The target is antibiotic biosynthesis monooxygenase from Enterobacterales.

Target sequence: MIAVIFEVKIKPGKQARYLSLAADLKALLMDVEGFISIERFQSLSTEGKLLSLSWWETEEAFYNGR

Starting antibody Fv, numbered sequentially along each chain: VH: QVQLQESGPGLVKPSETLSLTCTVSGGSISSLFYLWGWIRQPPGKGLEWIGSIFFGGSTIYNPSLKSRVTISVDTSKNQFSLKMNSMTAADTAVYYCARQDLFRDEDGTLEPPNAIDYWGQGTLVTVSS VL: QSALTQPPSVSGAPGQRVAISCTGSSANLDAGTDIHWYQQLPRTAPKLLIYGDDDRPSGVPDRFSGSQSGTSASLVITGLQPEDEADYFCQSLIYGDLGNVFGTGTKVTVL

This is the structural model for those sequences.
Amino acid sequence: MIAVIFEVKIKPGKQARYLSLAADLKALLMDVEGFISIERFQSLSTEGKLLSLSWWETEEAFYNGR
Amino acid sequence: QVQLQESGPGLVKPSETLSLTCTVSGGSISSLFYLWGWIRQPPGKGLEWIGSIFFGGSTIYNPSLKSRVTISVDTSKNQFSLKMNSMTAADTAVYYCARQDLFRDEDGTLEPPNAIDYWGQGTLVTVSS
Amino acid sequence: QSALTQPPSVSGAPGQRVAISCTGSSANLDAGTDIHWYQQLPRTAPKLLIYGDDDRPSGVPDRFSGSQSGTSASLVITGLQPEDEADYFCQSLIYGDLGNVFGTGTKVTVL
């Protein structure tokens, strides 16, 4: 089981739209073999910065979808 | 560089089914970062999105066309396909396949999902007896 | 599903400024919505011109710029050139699903 982390930079005023789209993406990911979960966290110090944390069964499962 | 190429018949009889295939080269269709779509343009008119597919098989369709459209993916051939039933003269159009960029990765930073960054050359489909 | 509204045509002389509006309802265009623009030269496929309201892909001249305010977006061409004569389309995603909406299209004529 591995963790994959991305920083996500969002333009001012666009966060609500991004989070709605990210929920749609999560639904697509549920059908990908080896995907476990994804969650997003907001930076407390930097406006417009989010962190995407996803969990995968193997590194190969994530790499093959990249 | 990624390239998309449509293939299929240029002529379809009324009431019959259109079948088109898009072949992706220079990149993998099996990508977490992209949707693969079909868009059409009647001669001299605007663009109409038909539907999109994610490589895992999930589809999103234009509600006005949904009842007669099926999009499928074959990851082993790096291809996705369009089937449209009950064709009429109103369906005469140039059909494009396209890649939609869900995420843009900039050195480990993702930009918001968005635009259609690659289009095929398009194929004219004429519906005529 | 509603198309985004664009003027059917705009025109200008070489070197002039033209602007193309893209207007939607609050259901398909608001301040949080990203608007993309495509250029379609005669008898060719569309090409991405502006994404995320105001970002230019590599190779697109800086005389092309985009902006968004409320339920309206705009593509501006400054220093208009003969090769800019083409059709221009805006596009957005439908809020809450991954569906696409295109604008009605604008023909730019260089006089």

All structures and binding changes here are computed predictions, with no measurement to confirm them.

Round 1 tries heavy-chain T109E/L110Y with light-chain G96P. In CDR-H3, T109 rests against target E7 and K9, while L110 touches target F6 and pairs backbone to backbone with E7 and K9. Light-chain G96 grazes target S20 and D24. The trio likely makes a looser binder than the starting design, which remains the running best. Heavy-chain E109 forms a salt bridge with target K9, but the pose shifts and the backbone bonds of Y110 move to target K9 and K11. Tyrosine may be too bulky for the original alignment.

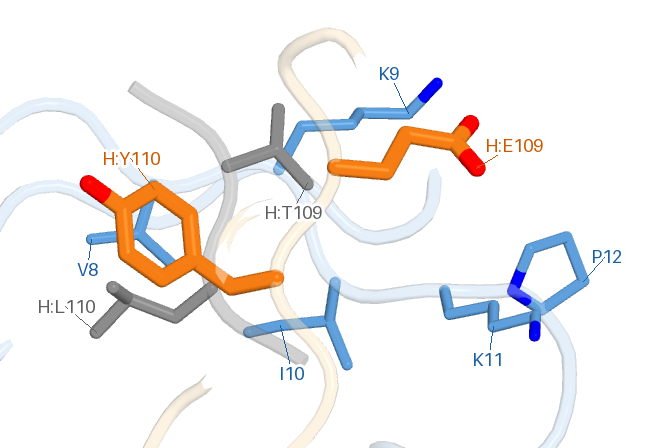
Heavy-chain T109E/L110Y near target V8, K9 and K11, with the old binder laid onto the new pose (old side chains gray, new orange, target blue). Throughout, dashed lines are the polar contacts of just the one model drawn; some don't hold up in repeat predictions, and the text doesn't count them.

Round 2 combines heavy-chain G108V with light-chain A31Q/G96N. Heavy-chain G108 brushes target F6 and E7, the light-chain A31 backbone hydrogen-bonds to target K14, and light-chain G96 skims target S20 and D24. The variant's predicted grip on the target loosens. Light-chain N96 bonds to target S20, but Q31 makes no lasting contact, and heavy-chain L110 loses its backbone pairing. The new bond probably cannot make up for those losses.

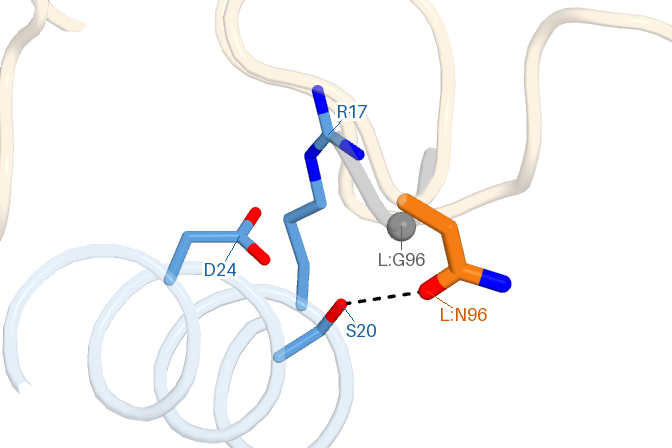
Light-chain G96N beside target R17, S20 and D24.

Round 3 is heavy-chain S31Y/T109A with light-chain D53R. Heavy-chain S31 just reaches target G65 and R66, heavy-chain T109 lies on target E7 and K9, and light-chain D53 forms a salt bridge with target K14. With these logged, predicted affinity worsens. Heavy-chain Y31 finds no stable partner, A109 keeps only target K9, and L110 again comes unpaired. Light-chain R53 puts a positive charge beside target K14, so repulsion plausibly contributes.

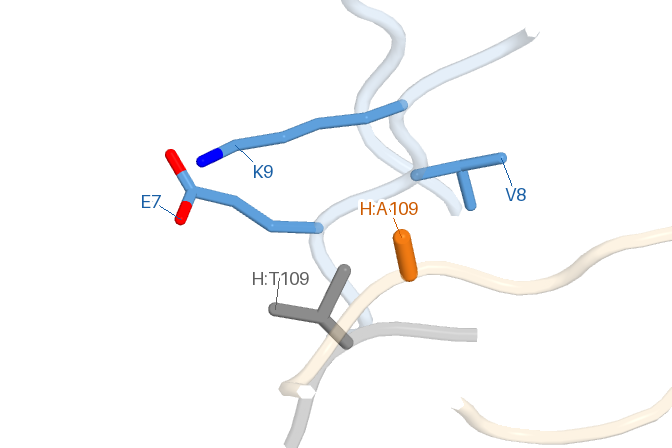
Heavy-chain T109A alongside target E7, V8 and K9.

Round 4 tests heavy-chain S31N/L32I in CDR-H1. The serine makes only glancing contact, while the leucine sits against target V32, W56, F62 and G65 and bonds to the G65 backbone. The computed result is tighter binding, and this becomes the running best. Heavy-chain N31 now leans on target R66, and I32 trades target V32 and F62 for L29, keeping its other contacts. A better fit against this largely hydrophobic patch may help, though this round cannot separate the substitutions.

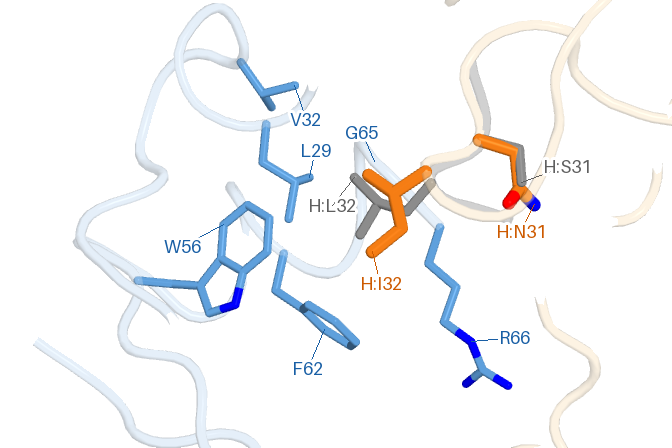
Heavy-chain S31N/L32I among target L29, V32, W56, F62, G65 and R66.

Round 5 pairs heavy-chain N31S with light-chain D30G. In the running best, the asparagine contacts target R66 and the aspartate forms a salt bridge with target R17. The pair is predicted to make the antibody bind far worse. The serine only grazes target N64, the glycine holds nothing, and heavy-chain F103 leaves target Y18 and L21. Giving up either arginine contact could be costly.

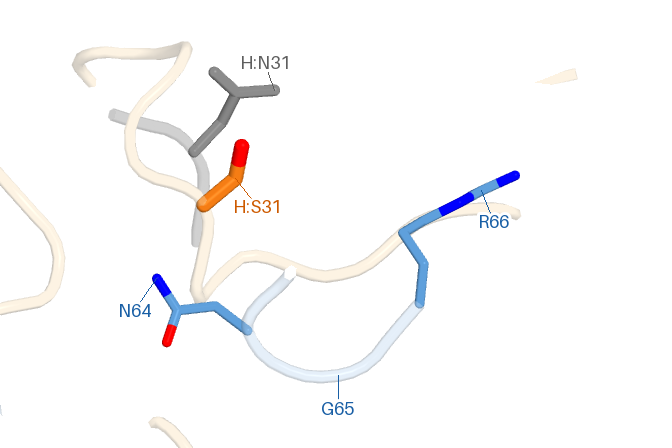
Heavy-chain N31S near target N64, G65 and R66.

Round 6 tries heavy-chain N31L/D105F. Both original residues touch target R66, with D105 in CDR-H3 also forming a salt bridge to it and contacting target F6. Relative to the running best, this likely makes a much looser binder. The leucine merely brushes target G65, and the phenylalanine keeps only target F6. Hydrophobic side chains seem poor replacements for polar partners around this arginine.

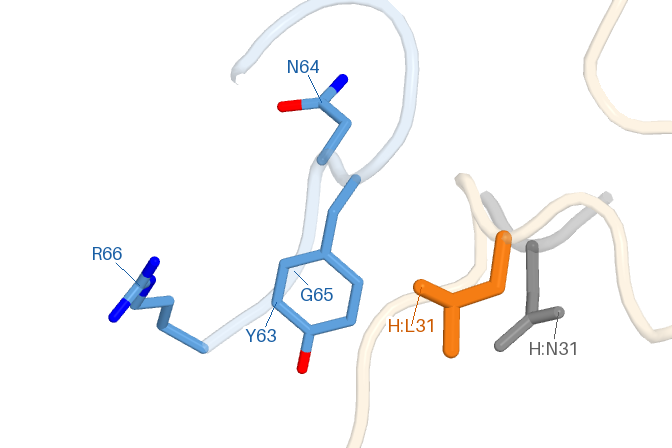
Heavy-chain N31L with target Y63 through R66.

Round 7 makes a single substitution, light-chain A31D, where the CDR-L1 backbone hydrogen-bonds to target K14. The modelled grip loosens. An acid near a lysine sounds attractive, but the aspartate only skims target G13 and K14, forming no salt bridge and losing the backbone bond. Glutamine lost that bond in round 2, so a small side chain may help position this loop.

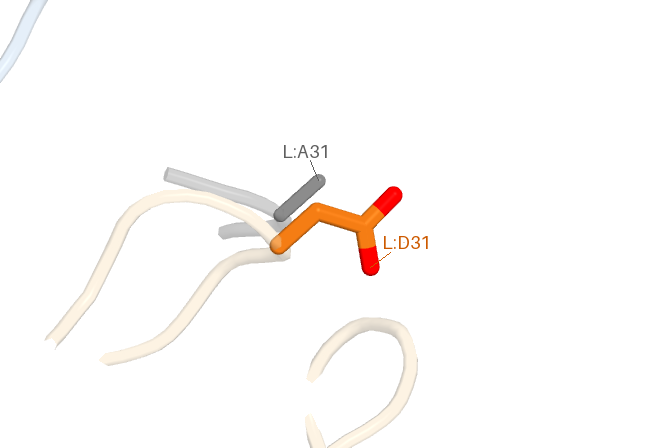
Light-chain A31D, with no target residue close enough to draw.

Round 8 is heavy-chain F103K, at a CDR-H3 ring lying across target Y18, L21 and L25. Predicted affinity for the target drops. The lysine contacts target F6 instead, while heavy-chain D105 loses its salt bridge and G108 its backbone bond to target E7. This hydrophobic helix face probably suits a nonpolar ring, which may also steady the rest of the loop.

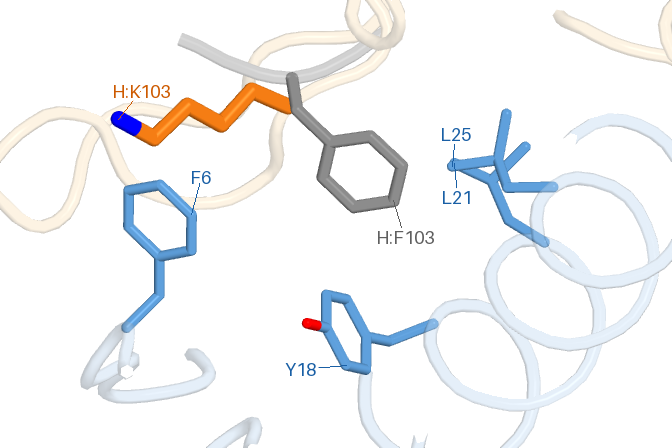
Heavy-chain F103K with target F6, Y18, L21 and L25.

Round 9 tests the reversion heavy-chain I32L. The isoleucine touches target L29, W56 and G65 and bonds to the G65 backbone. The computation gives weaker binding. Leucine preserves most of this but contacts target F62 in place of L29. This isolates a preference for isoleucine when heavy-chain N31 is present, perhaps because its branching fits better against target L29.

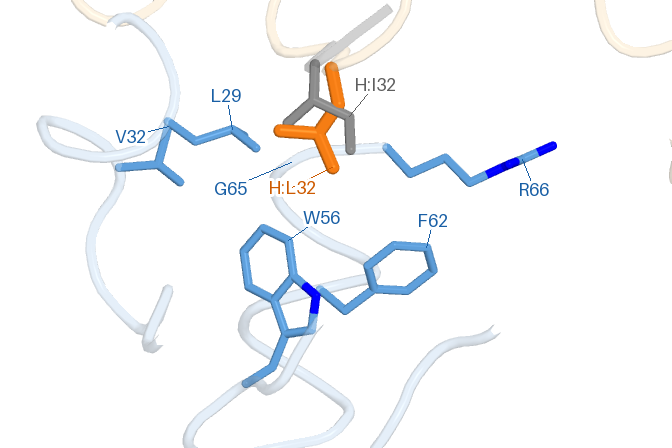
Heavy-chain I32L amid target L29, W56, F62 and G65.

Round 10 brings heavy-chain G108F/L110F. Both original residues bond to the backbone of target E7, and the leucine also nestles against target F6 and V8. These substitutions are expected to make the antibody bind worse. Heavy-chain F108 has no lasting contact, F110 only grazes target E7 and V8, and the backbone pairing is gone. Large rings probably keep the loop from lying close along the target strand.

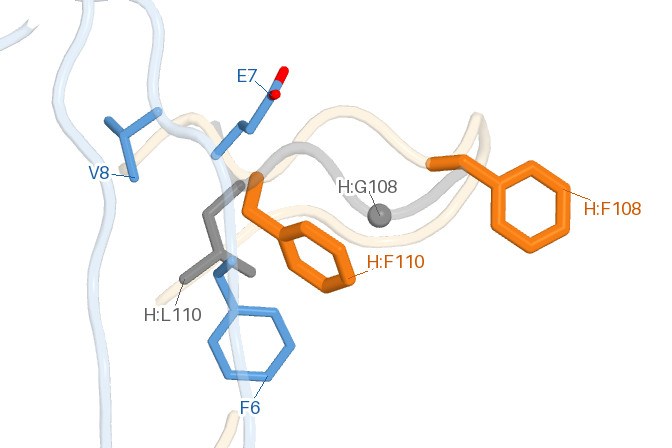
Heavy-chain G108F/L110F beside target F6, E7 and V8.

Round 11 combines heavy-chain L35A/L110G with light-chain Y95Q. Heavy-chain L35 brushes target L28, heavy-chain L110 holds the target strand from F6 to V8, and light-chain Y95 covers target R17 and S20. The result is likely a looser binder than the running best. The alanine makes no stable contact, the glycine has only a backbone bond to target K9, and the glutamine touches and hydrogen-bonds to target R17. The pose shifts, possibly because glycine offers no side chain to anchor it.

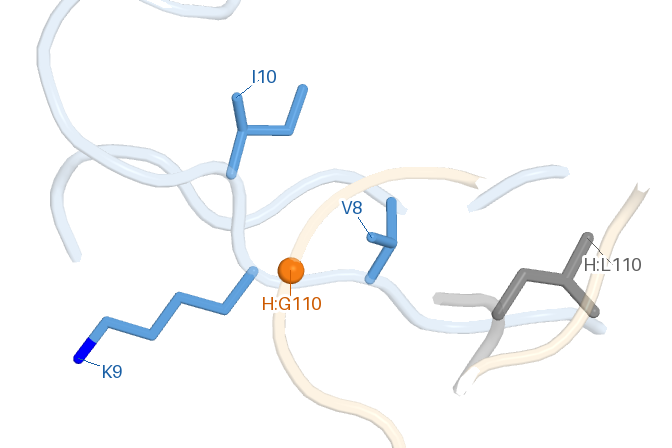
Heavy-chain L110G near target V8, K9 and I10, with the old binder laid onto the new pose.

Round 12 is heavy-chain F55P/G108Q. The phenylalanine, in CDR-H2, touches target V32, and the glycine pairs with the backbone of target E7. This variant's predicted grip slackens. Neither new residue keeps a steady hold, and heavy-chain D105 loses its salt bridge to target R66. Removing the ring and crowding the strand pairing are both plausible causes.

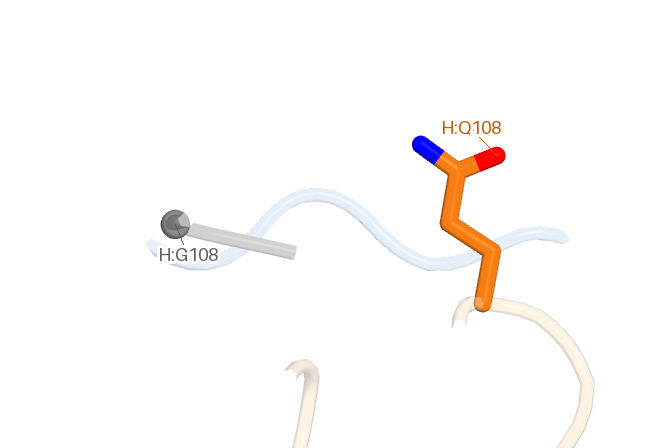
Heavy-chain G108Q, with the old binder laid onto the new pose and no target residue near enough to draw.

Round 13 tries heavy-chain F55Y/T109V/P113V. The phenylalanine contacts target V32, the threonine contacts target E7, and the proline has no regular partner. With the three logged, predicted affinity improves, and all are carried forward. Tyrosine keeps target V32 and adds G65, heavy-chain V109 stays on target E7, and V113 still has no steady contact. Its neighbour, heavy-chain N114, now reaches target L21. The longer aromatic side chain or a relaxed loop could explain the gain, but neither is tested alone.

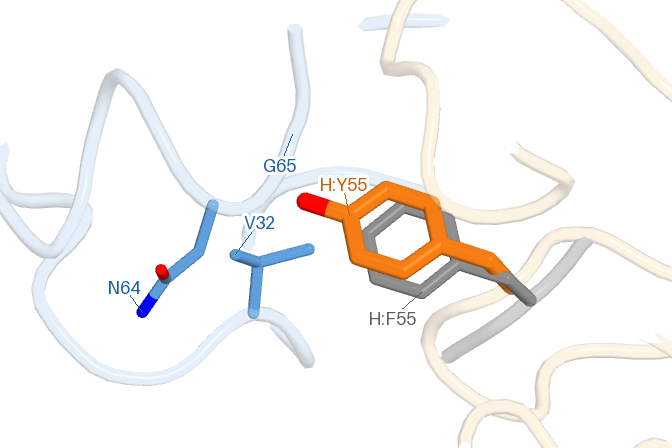
Heavy-chain F55Y next to target V32, N64 and G65.

Round 14 tests heavy-chain I32Q/D105W. The isoleucine now sits against target L29, G65 and R66, and the aspartate forms a salt bridge with R66. Computed binding is weaker. Glutamine touches target W56 and adds a hydrogen bond to the G65 backbone, but leaves L29 and R66. Tryptophan settles on target F6, and heavy-chain F33 also releases target R66. The new contacts apparently do not repay those losses.

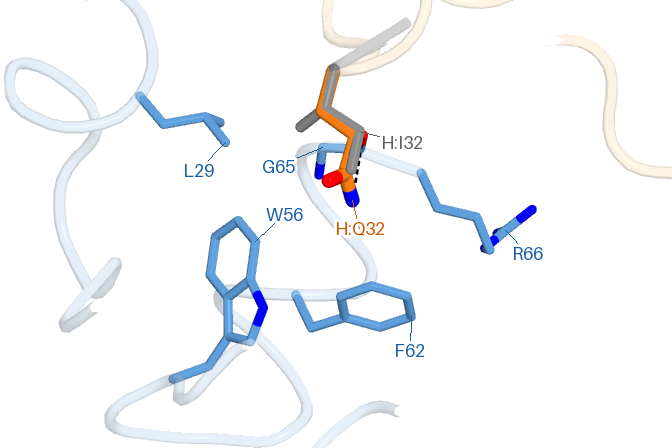
Heavy-chain I32Q among target L29, W56, G65 and R66.

Round 15 is heavy-chain N114D alone, at a CDR-H3 asparagine touching target L21. It is predicted to make the antibody bind better, and it joins the running best. The aspartate forms a salt bridge with target R17, while heavy-chain P112 also meets that arginine and F103 extends to target A22. Some light-chain backbone bonds to target K11 and K14 disappear. Adding a complementary charge with almost no change in size probably outweighs them.

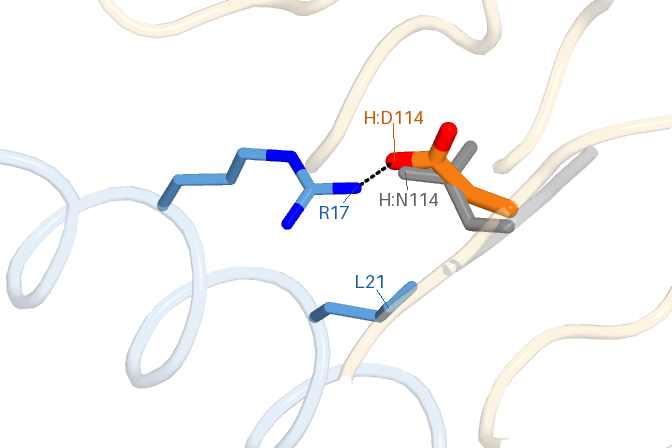
Heavy-chain N114D with target R17 and L21.

Round 16 combines heavy-chain I32V/F103Y/G108V. The isoleucine contacts target L29, G65 and R66, the phenylalanine spans target Y18, L21, A22 and L25, and the glycine bonds to target E7. This likely makes a far looser binder than the running best. Heavy-chain V32 touches target L29 and W56 but loses its backbone bond, Y103 retains only target Y18 and L25, and V108 merely skims the target strand. Modest changes seem to add up when they disturb separate anchors together.

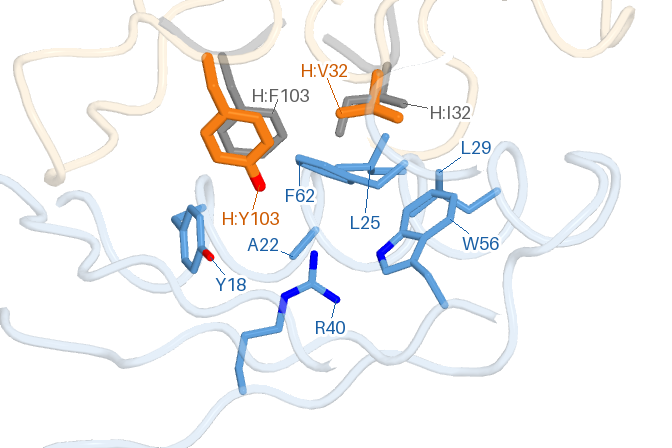
Heavy-chain I32V/F103Y near target Y18, A22, L25, L29 and W56.

The overall best is the round 15 design, carrying heavy-chain S31N/L32I/F55Y/T109V/P113V/N114D. It is predicted to bind far better than the start, with a confidently modelled interface.

Final sequence: VH: QVQLQESGPGLVKPSETLSLTCTVSGGSISNIFYLWGWIRQPPGKGLEWIGSIFYGGSTIYNPSLKSRVTISVDTSKNQFSLKMNSMTAADTAVYYCARQDLFRDEDGVLEPVDAIDYWGQGTLVTVSS VL: QSALTQPPSVSGAPGQRVAISCTGSSANLDAGTDIHWYQQLPRTAPKLLIYGDDDRPSGVPDRFSGSQSGTSASLVITGLQPEDEADYFCQSLIYGDLGNVFGTGTKVTVL

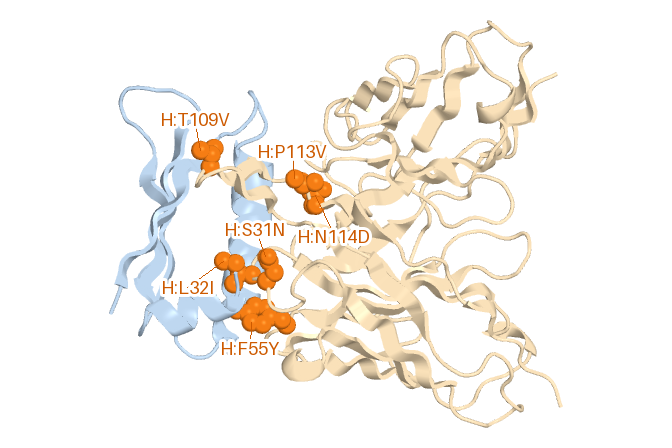
The whole final complex, with the target pale blue, the binder pale orange and side chains that differ from the start as orange spheres.

For this target, the predictions favor hydrophobic side chains on the helical surface: heavy-chain F103 across target Y18, L21, A22 and L25, and heavy-chain I32 at target L29. Single substitutions support both choices. Heavy-chain F33, F54 and Y55 add aromatic contacts nearby. Along the target strand at E7 and K9, they favor backbone pairing through heavy-chain G108 and L110, although these were only changed in combination.

They also favor acids positioned to meet the target's basic residues. The clearest case is heavy-chain D114 at target R17. Heavy-chain D105 meets target R66, light-chain D34 and D53 meet target K14, and light-chain D55 meets target K11. Asparagine at heavy-chain 31 looks worth keeping, though its effect is never isolated.

Designs fare worse in the predictions when they enlarge heavy-chain G108 or light-chain A31, swap heavy-chain L110 for a ring or glycine, put lysine at heavy-chain 103, or give up an established salt bridge.